A tyrosine near the N terminus of the target, large ribosomal subunit protein bL21 from Bacillota, offers a binder both an aromatic ring and a hydroxyl group. It belongs to a site made of β-strands and adjoining loops, which this design addresses with a helical minibinder of 67 residues.

Target sequence: MYAIIMTGGKQYRVSEGDTLRVEKLPAEVGEKVVLDKVLAVGEGADLKVGNPYVEGAKVTASVQAQDKAPKIIVFKYKPKKNYRRKQGHRQPYTQLQIEKIEIQ

Starting binder sequence: GDEDEEDYERIRTIIEFAIFLLKENGVSKREILEKAMRLVEKLGKRRGFSDEVVERAKEFVEREVAQ

Predicted starting complex, target first:
Amino acid sequence: MYAIIMTGGKQYRVSEGDTLRVEKLPAEVGEKVVLDKVLAVGEGADLKVGNPYVEGAKVTASVQAQDKAPKIIVFKYKPKKNYRRKQGHRQPYTQLQIEKIEIQ
Amino acid sequence: GDEDEEDYERIRTIIEFAIFLLKENGVSKREILEKAMRLVEKLGKRRGFSDEVVERAKEFVEREVAQ
């Protein structure tokens, strides 16, 4: 069984047992979270598409980590004499383990 | 425009998922093409997407199924 979920403004295709990184969620490591913004569910060749969400669908996941992505260089444009200064940025994320996909 | 790009991304995500499911279940390319094209038309009509977005989505179906 697969689902398309929406969280943090982004969409993810998930199956039970998947591990994924999503936009940071306000949850503790070890906490269970319910993702109820489910855009579509597939079981075998059968597809349910939400309008915009599939009614009665939910995805249960556990929080494995709260961390930041590897550093990237964010160029800040400034008209001052220290123009060459770079600022590192690490995008916050929540790592989830997908435990269950349920409809109704 | 920006609205058309957002609309295209929405329909493409659903269509890509549909094709993925059908392929994984051994559905023939001919049947995948038929089912995915019908889904594009249905979603385009239901959500009021422009003809340009619908045509882009149909082109995506053709490329995706051909692989």

All structures and effects on binding described here are computed, not measured. At the start, helix 1 of the binder lays Thr13, Ile14, Phe17, Phe20 and Leu21 against the strands, and its Glu24 forms a hydrogen bond with that tyrosine, target Tyr2. Binder Asn25 and Arg47 bond to the target backbone at Gly44 and Gly50, respectively. Each candidate is made by mutating the current lead, the best binder so far, and is compared with it.

The first candidate carries p.Arg10Phe, replacing a helix 1 arginine that has no lasting contact with the target. It is expected to be a stronger binder and becomes the current lead. The new ring only grazes target Leu39. A nonpolar group probably suits that neighbor better than a charge does, though so light a contact is only a partial explanation.

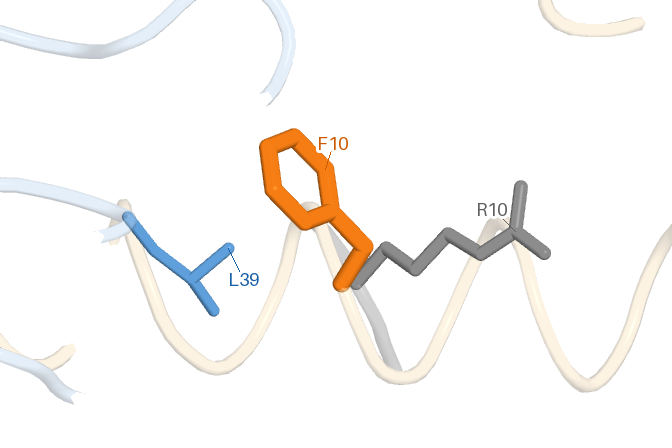
The mutation p.Arg10Phe beside target Leu39, with the old side chain in gray, the new one in orange and the target in blue. Throughout, dashed lines are the polar contacts of just the one model drawn; the text follows the consensus of the predictions, so the two can differ.

Next, p.Ile14Val and p.Phe17Leu come together in helix 1. Ile14 rests on target Leu39 and Val49, while Phe17 sits among target Tyr2, Ala3, Ile4, Arg13, Ala40, Val41, Gly42 and Leu47. The expected result is a weaker binder, so neither is kept. Val14 retains only target Val49, and Leu17 loses target Ala3 and the stretch from Ala40 to Gly42. Binder Glu24 also leaves target Tyr2, while Thr13 gains target Ile4. Poorer filling of the site is a likely cause, but this pair does not separate the two mutations.

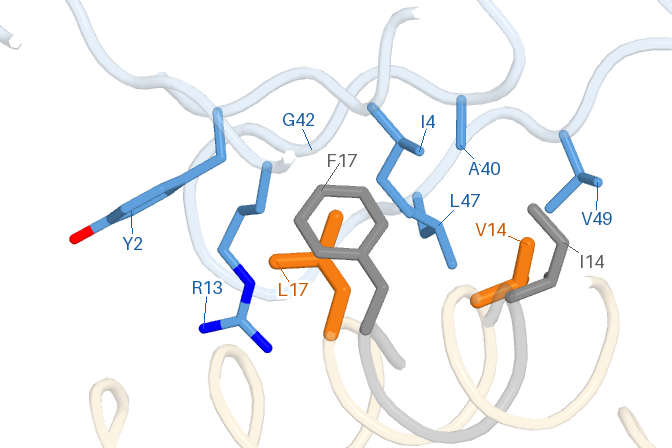
Close-up of p.Phe17Leu and p.Ile14Val with target Tyr2, Ile4, Arg13, Ala40, Gly42, Leu47 and Val49.

Another candidate pairs p.Ile14Leu, at the isoleucine lying on target Leu39 and Val49, with p.Arg46Lys, at a helix 2 arginine that brushes target Val49 and Gly50. It is expected to bind more weakly and is set aside. Leu14 only skims target Ala40 and Val49, and Lys46 has no stable partner. Moving the side chain's branch point may spoil the fit at position 14, although losing the arginine could also matter.

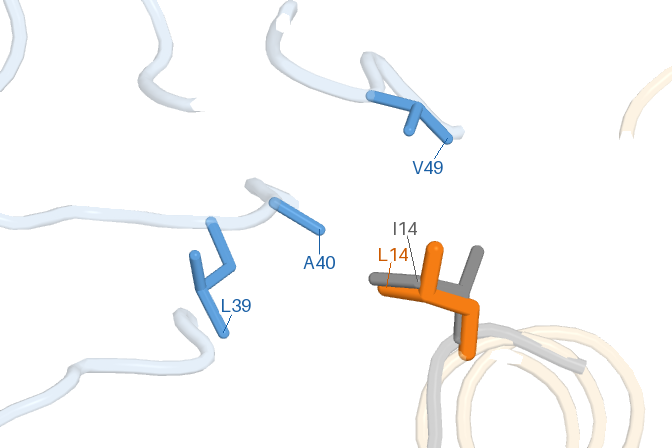
Close-up of p.Ile14Leu with target Leu39, Ala40 and Val49.

The mutations p.Ala18Tyr and p.Val27Tyr enlarge two small side chains. Ala18, in helix 1, just reaches target Leu47, and Val27, in the binder's loop, makes no consistent contact. This candidate is expected to be a stronger binder, and both tyrosines join Phe10 in the current lead. Tyr18 now lies against target Leu47 and Tyr27 against target Ala45. The added coverage, from either ring or both, presumably outweighs the packing lost between binder Leu21 and target Leu47 and between binder Glu24 and target Tyr2.

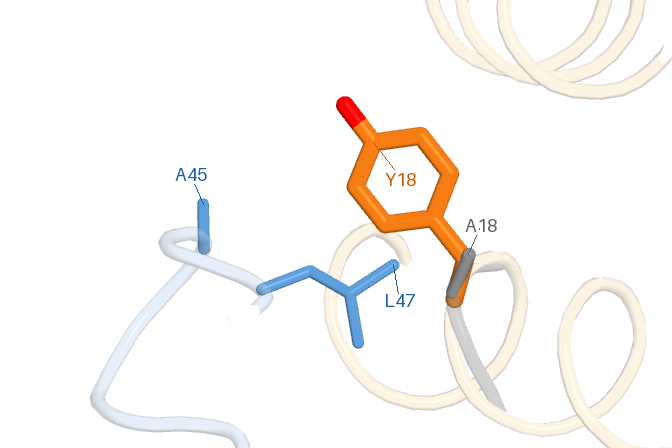
The site of p.Ala18Tyr, with target Ala45 and Leu47.

On its own, p.Ile14Val shortens an isoleucine that in the current lead contacts target Val49. Predicted binding is about the same, and Ile14 stays. Valine keeps that contact, suggesting that either β-branched side chain will serve. It also points to p.Phe17Leu as the likelier cost in the earlier pair.

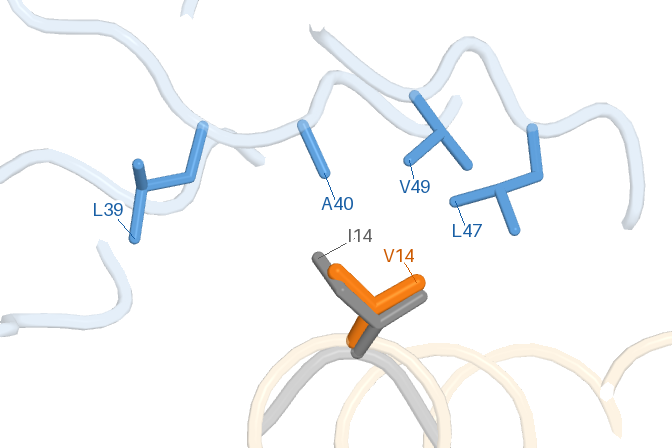
The mutation p.Ile14Val among target Leu39, Ala40, Leu47 and Val49.

With p.Glu9Met, the change falls on a helix 1 glutamate that does not engage the target. The candidate is expected to be a comparable binder and is not adopted. Met9 finds no partner either, and a new contact between binder Leu39 and target Leu47 brings no evident benefit.

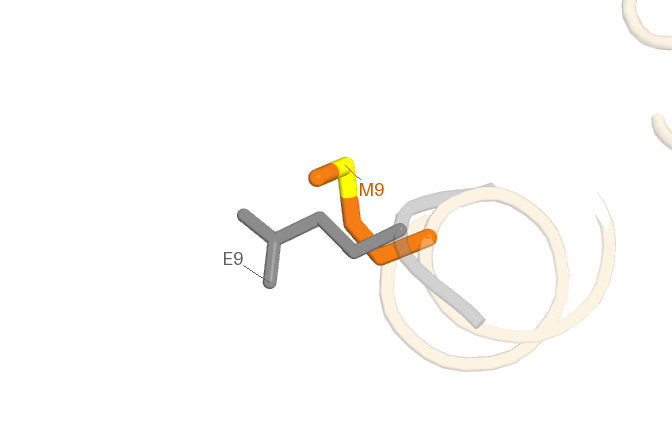
Close-up of p.Glu9Met, with no target residue near enough to be drawn.

Two aromatic positions change in p.Phe10Leu with p.Phe17Tyr. In the current lead, Phe10 leans on target Val49, and Phe17 occupies its pocket between target Tyr2, Ile4, Ala40 and their neighbors. A far weaker binder is expected, and both phenylalanines are retained. The candidate cannot be placed reliably on the target, so its contacts are unknown. The pocket may have no room or polar partner for a hydroxyl, but losing the ring at position 10 may contribute too.

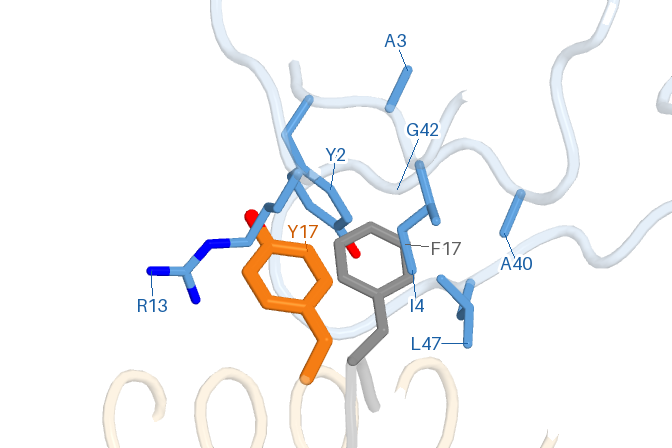
Close-up of p.Phe17Tyr with target Tyr2, Ala3, Ile4, Arg13, Ala40, Gly42 and Leu47.

A further candidate combines p.Phe10Thr, p.Phe17Gln and p.Leu21Phe. It alters the same two rings, along with a helix 1 leucine that touches target Tyr2 and Gly42. It is expected to be a much weaker binder and is dropped. No dependable bound arrangement emerges. Threonine and glutamine are plausibly poor substitutes for large nonpolar rings, and extra bulk at position 21 could crowd the strands, but these effects cannot be told apart.

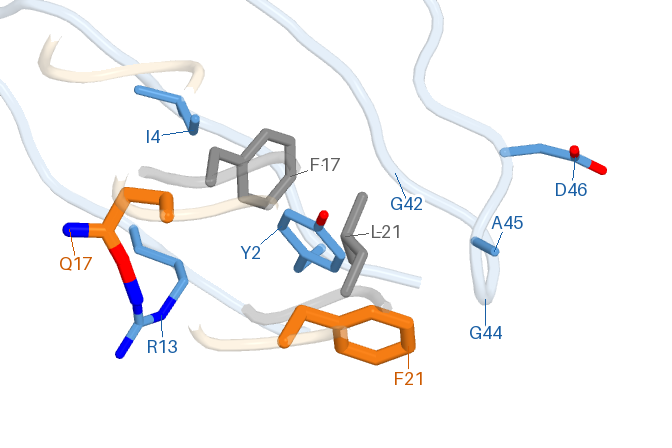
The mutations p.Phe17Gln and p.Leu21Phe with target Tyr2, Ile4, Arg13, Gly42, Gly44, Ala45 and Asp46.

The pair p.Phe17Ile and p.Tyr27Trp replaces the pocket phenylalanine and the loop tyrosine that covers target Ala45. Expected binding is far weaker, leaving the current lead in place. How this candidate would sit on the target is uncertain. Isoleucine branches close to the backbone and probably cannot reach where the flat ring does, while the effect of the tryptophan is unresolved.

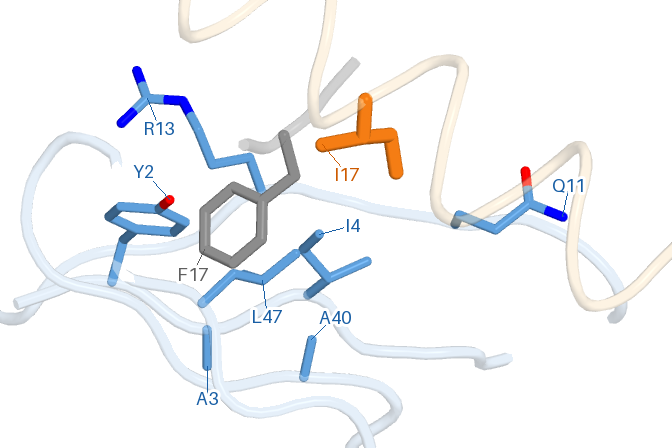
Close-up of p.Phe17Ile with target Tyr2, Ala3, Ile4, Gln11, Arg13, Ala40 and Leu47.

The mutations p.Phe17Ala, p.Phe20Met and p.Glu24Ala all affect helix 1 neighbors of target Tyr2. Phe17 fills the pocket beside it, Phe20 lies against it and target Arg13, and Glu24 touches it lightly. Together they give what is expected to be a far weaker binder, and none is carried forward. The modelled placement is too uncertain to yield contacts. Removing two rings and a potential hydrogen-bond partner likely leaves too little to hold the helix there.

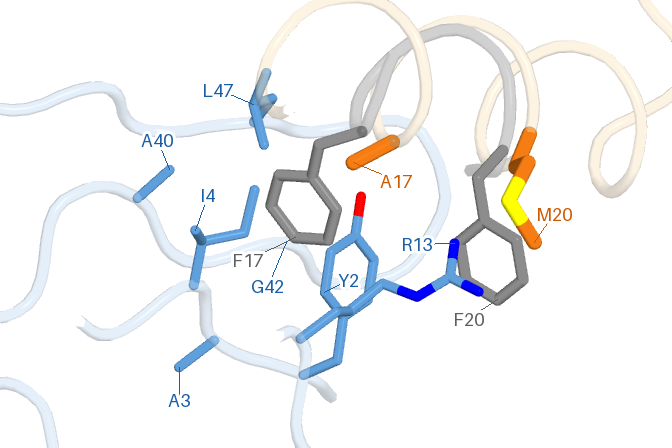
The mutations p.Phe17Ala and p.Phe20Met with target residues including Tyr2, Ile4, Arg13 and Ala40.

In p.Leu21Pro, proline takes the place of the helix 1 leucine that meets target Tyr2 and Gly42. This candidate is expected to bind much more weakly, so Leu21 stays. The binder shifts on the target, bringing Pro21 against target Tyr2 and Arg13. Binder Phe17 gives up target Tyr2, Ala3 and Ala40 for Gln11, while Tyr18 contacts target Ala45 and bonds to its backbone. Proline lacks the amide hydrogen that a helix uses, so it probably distorts the segment carrying most of the interface.

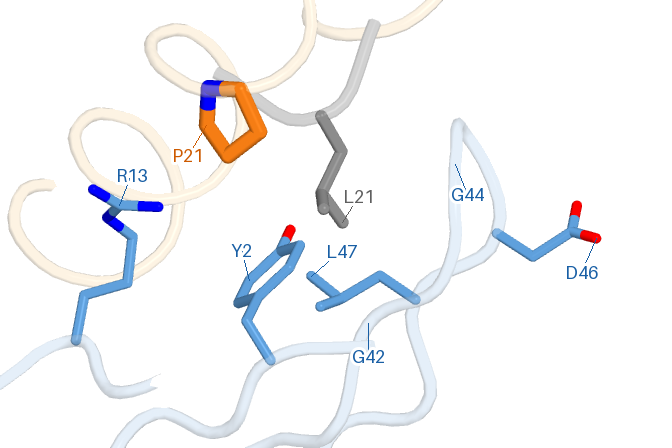
Close-up of p.Leu21Pro with target Tyr2, Arg13, Gly42, Gly44, Asp46 and Leu47.

Next, p.Glu9Met returns, at a position without a target partner, alongside p.Leu43Val and p.Arg47Met in helix 2. Binder Leu43 grazes target Val49, and binder Arg47 touches target Asn51 and bonds to the backbone of Gly50. A stronger binder is expected, and all three mutations enter the current lead. Val43 settles against target Val49, and Met47 gives up the hydrogen bond while lying along target Asn51 and Pro52. Binder Phe10 gains target Leu39 and Pro52, and Glu24 again rests on target Tyr2. Since Met9 still makes no contact and changed little alone, closer nonpolar packing from one or both helix 2 mutations is the likely reason.

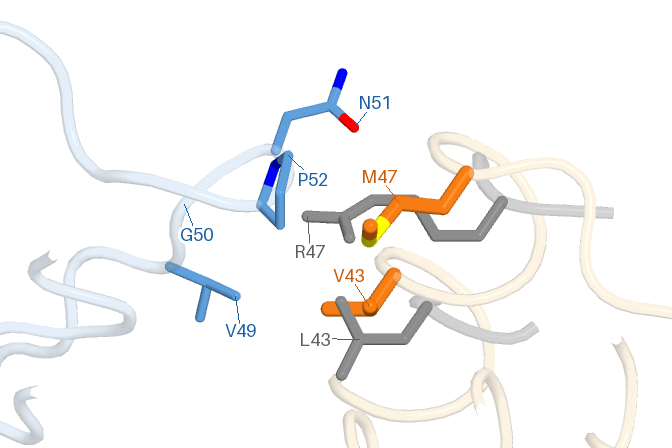
The mutations p.Arg47Met and p.Leu43Val with target Val49, Gly50, Asn51 and Pro52.

On this new background, p.Phe17Leu is combined with p.Glu41Ala. Phe17 holds the same pocket as before, and Glu41 in helix 2 has no regular contact with the target. The candidate is expected to be a weaker binder and is not kept. Leu17 reaches target Tyr2, Ile4, Arg13 and Leu47 but misses Ala3, Ala40, Val41 and Gly42, and Ala41 of the binder stays out of the interface. Binder Glu24 loses its hold on target Tyr2. New contacts from Thr13 to target Ile4 and Gln11 apparently fail to compensate.

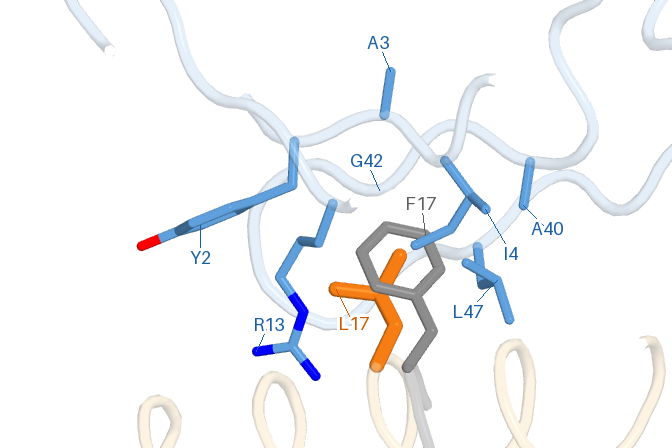
Close-up of p.Phe17Leu with target Tyr2, Ala3, Ile4, Arg13, Ala40, Gly42 and Leu47.

Another candidate joins p.Phe17Leu in the pocket to p.Glu6Arg, a charge reversal at a helix 1 position outside the interface. Predicted binding is weaker, and the current lead stands. Arg6 finds no partner, Leu17 shows the same reduced reach, and Thr13 again picks up target Ile4 and Gln11. Packing is lost between binder Glu24 and target Tyr2, and between binder Leu39 and target Leu47. The underfilled pocket is the more plausible cause.

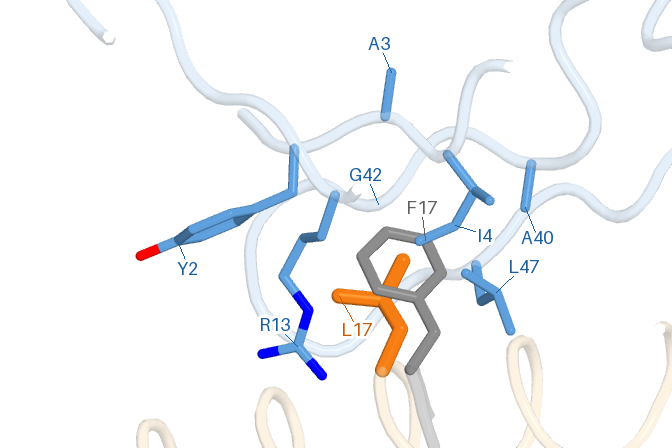
The site of p.Phe17Leu, with target residues including Tyr2, Ala3, Ala40 and Gly42.

The pocket mutation p.Phe17Leu is then paired with p.Glu34Arg, at a helix 2 glutamate with no settled target contact. This too is expected to be a weaker binder, and it is discarded. Arg34 stays clear of the target, Leu17 misses the same part of the pocket, and Glu24 loses packing against target Tyr2, although Thr13 gains target Ile4 and Gln11. The same result with different companions increasingly implicates the leucine.

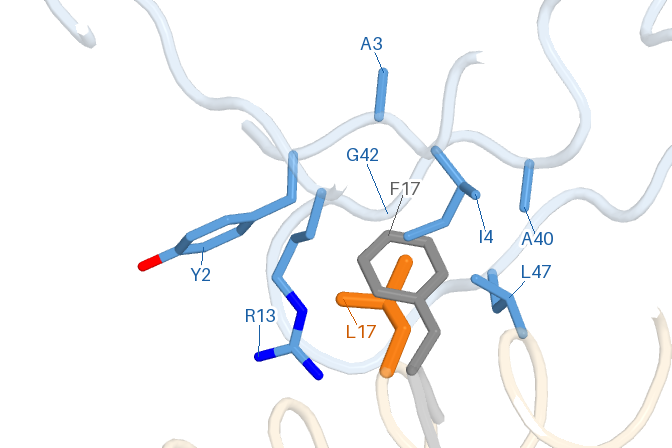
The mutation p.Phe17Leu among target residues including Tyr2, Ile4, Arg13 and Leu47.

A candidate with p.Phe17Leu, p.Ile19Val and p.Val43Leu changes the pocket ring, a helix 1 isoleucine outside the interface, and the valine lying on target Val49. It is expected to bind more weakly, and none of its mutations is retained. Leu43 still contacts target Val49, Val19 has no partner, and Leu17 again covers only part of the pocket. Binder Phe10, Glu24 and Leu39 lose their packing against target Pro52, Tyr2 and Leu47, respectively, while Thr13 gains target Ile4. The missing ring is probably the main cost, though the other mutations may add to it.

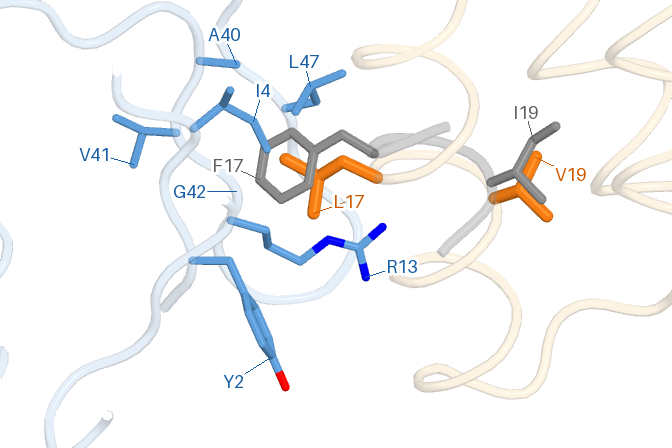
Close-up of p.Phe17Leu and p.Ile19Val with target Tyr2, Ile4, Arg13, Ala40, Val41, Gly42 and Leu47.

The best design overall carries p.Glu9Met, p.Arg10Phe, p.Ala18Tyr, p.Val27Tyr, p.Leu43Val and p.Arg47Met. It is expected to be a far stronger binder than the starting design, and its interface is modelled with confidence.

Final binder sequence: GDEDEEDYMFIRTIIEFYIFLLKENGYSKREILEKAMRLVEKVGKRMGFSDEVVERAKEFVEREVAQ

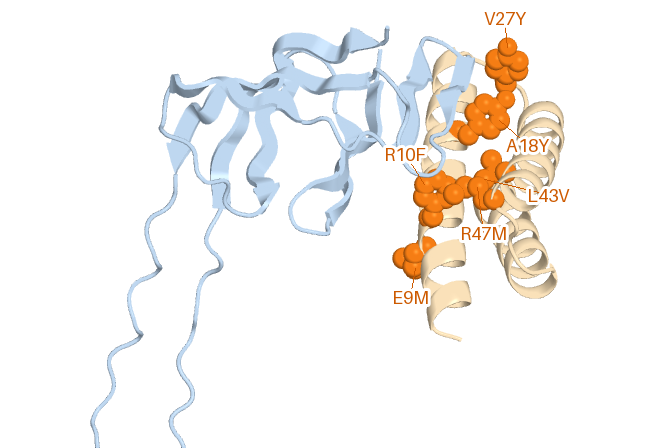
The whole final complex, with the target in pale blue, the binder in pale orange and the side chains that differ from the start as orange spheres.

Against this target, the predictions favor a broad, largely nonpolar face centered on phenylalanine at binder position 17, whose ring spans the strands from target Tyr2 to Ala40 and Leu47. Beside it, binder Phe20 and Leu21 cover target Tyr2, and Glu24 bonds to it. Binder Asn25 and Arg46 add hydrogen bonds to the target backbone, although the value of these polar contacts is not tested separately. Position 10 does better with phenylalanine than arginine, and position 14 accepts isoleucine or valine against target Val49. Tyrosines at 18 and 27, reaching target Leu47 and Ala45, are favored as a pair. So is the combination that puts valine at 43 and methionine at 47 along the target stretch from Val49 to Pro52.

The predictions argue against proline within helix 1 and against replacing Phe17. Every candidate with leucine there is expected to be weaker, and those with tyrosine, glutamine, isoleucine or alanine far weaker, though always in the company of other mutations. Changes outside the interface show no sign of making up for that ring.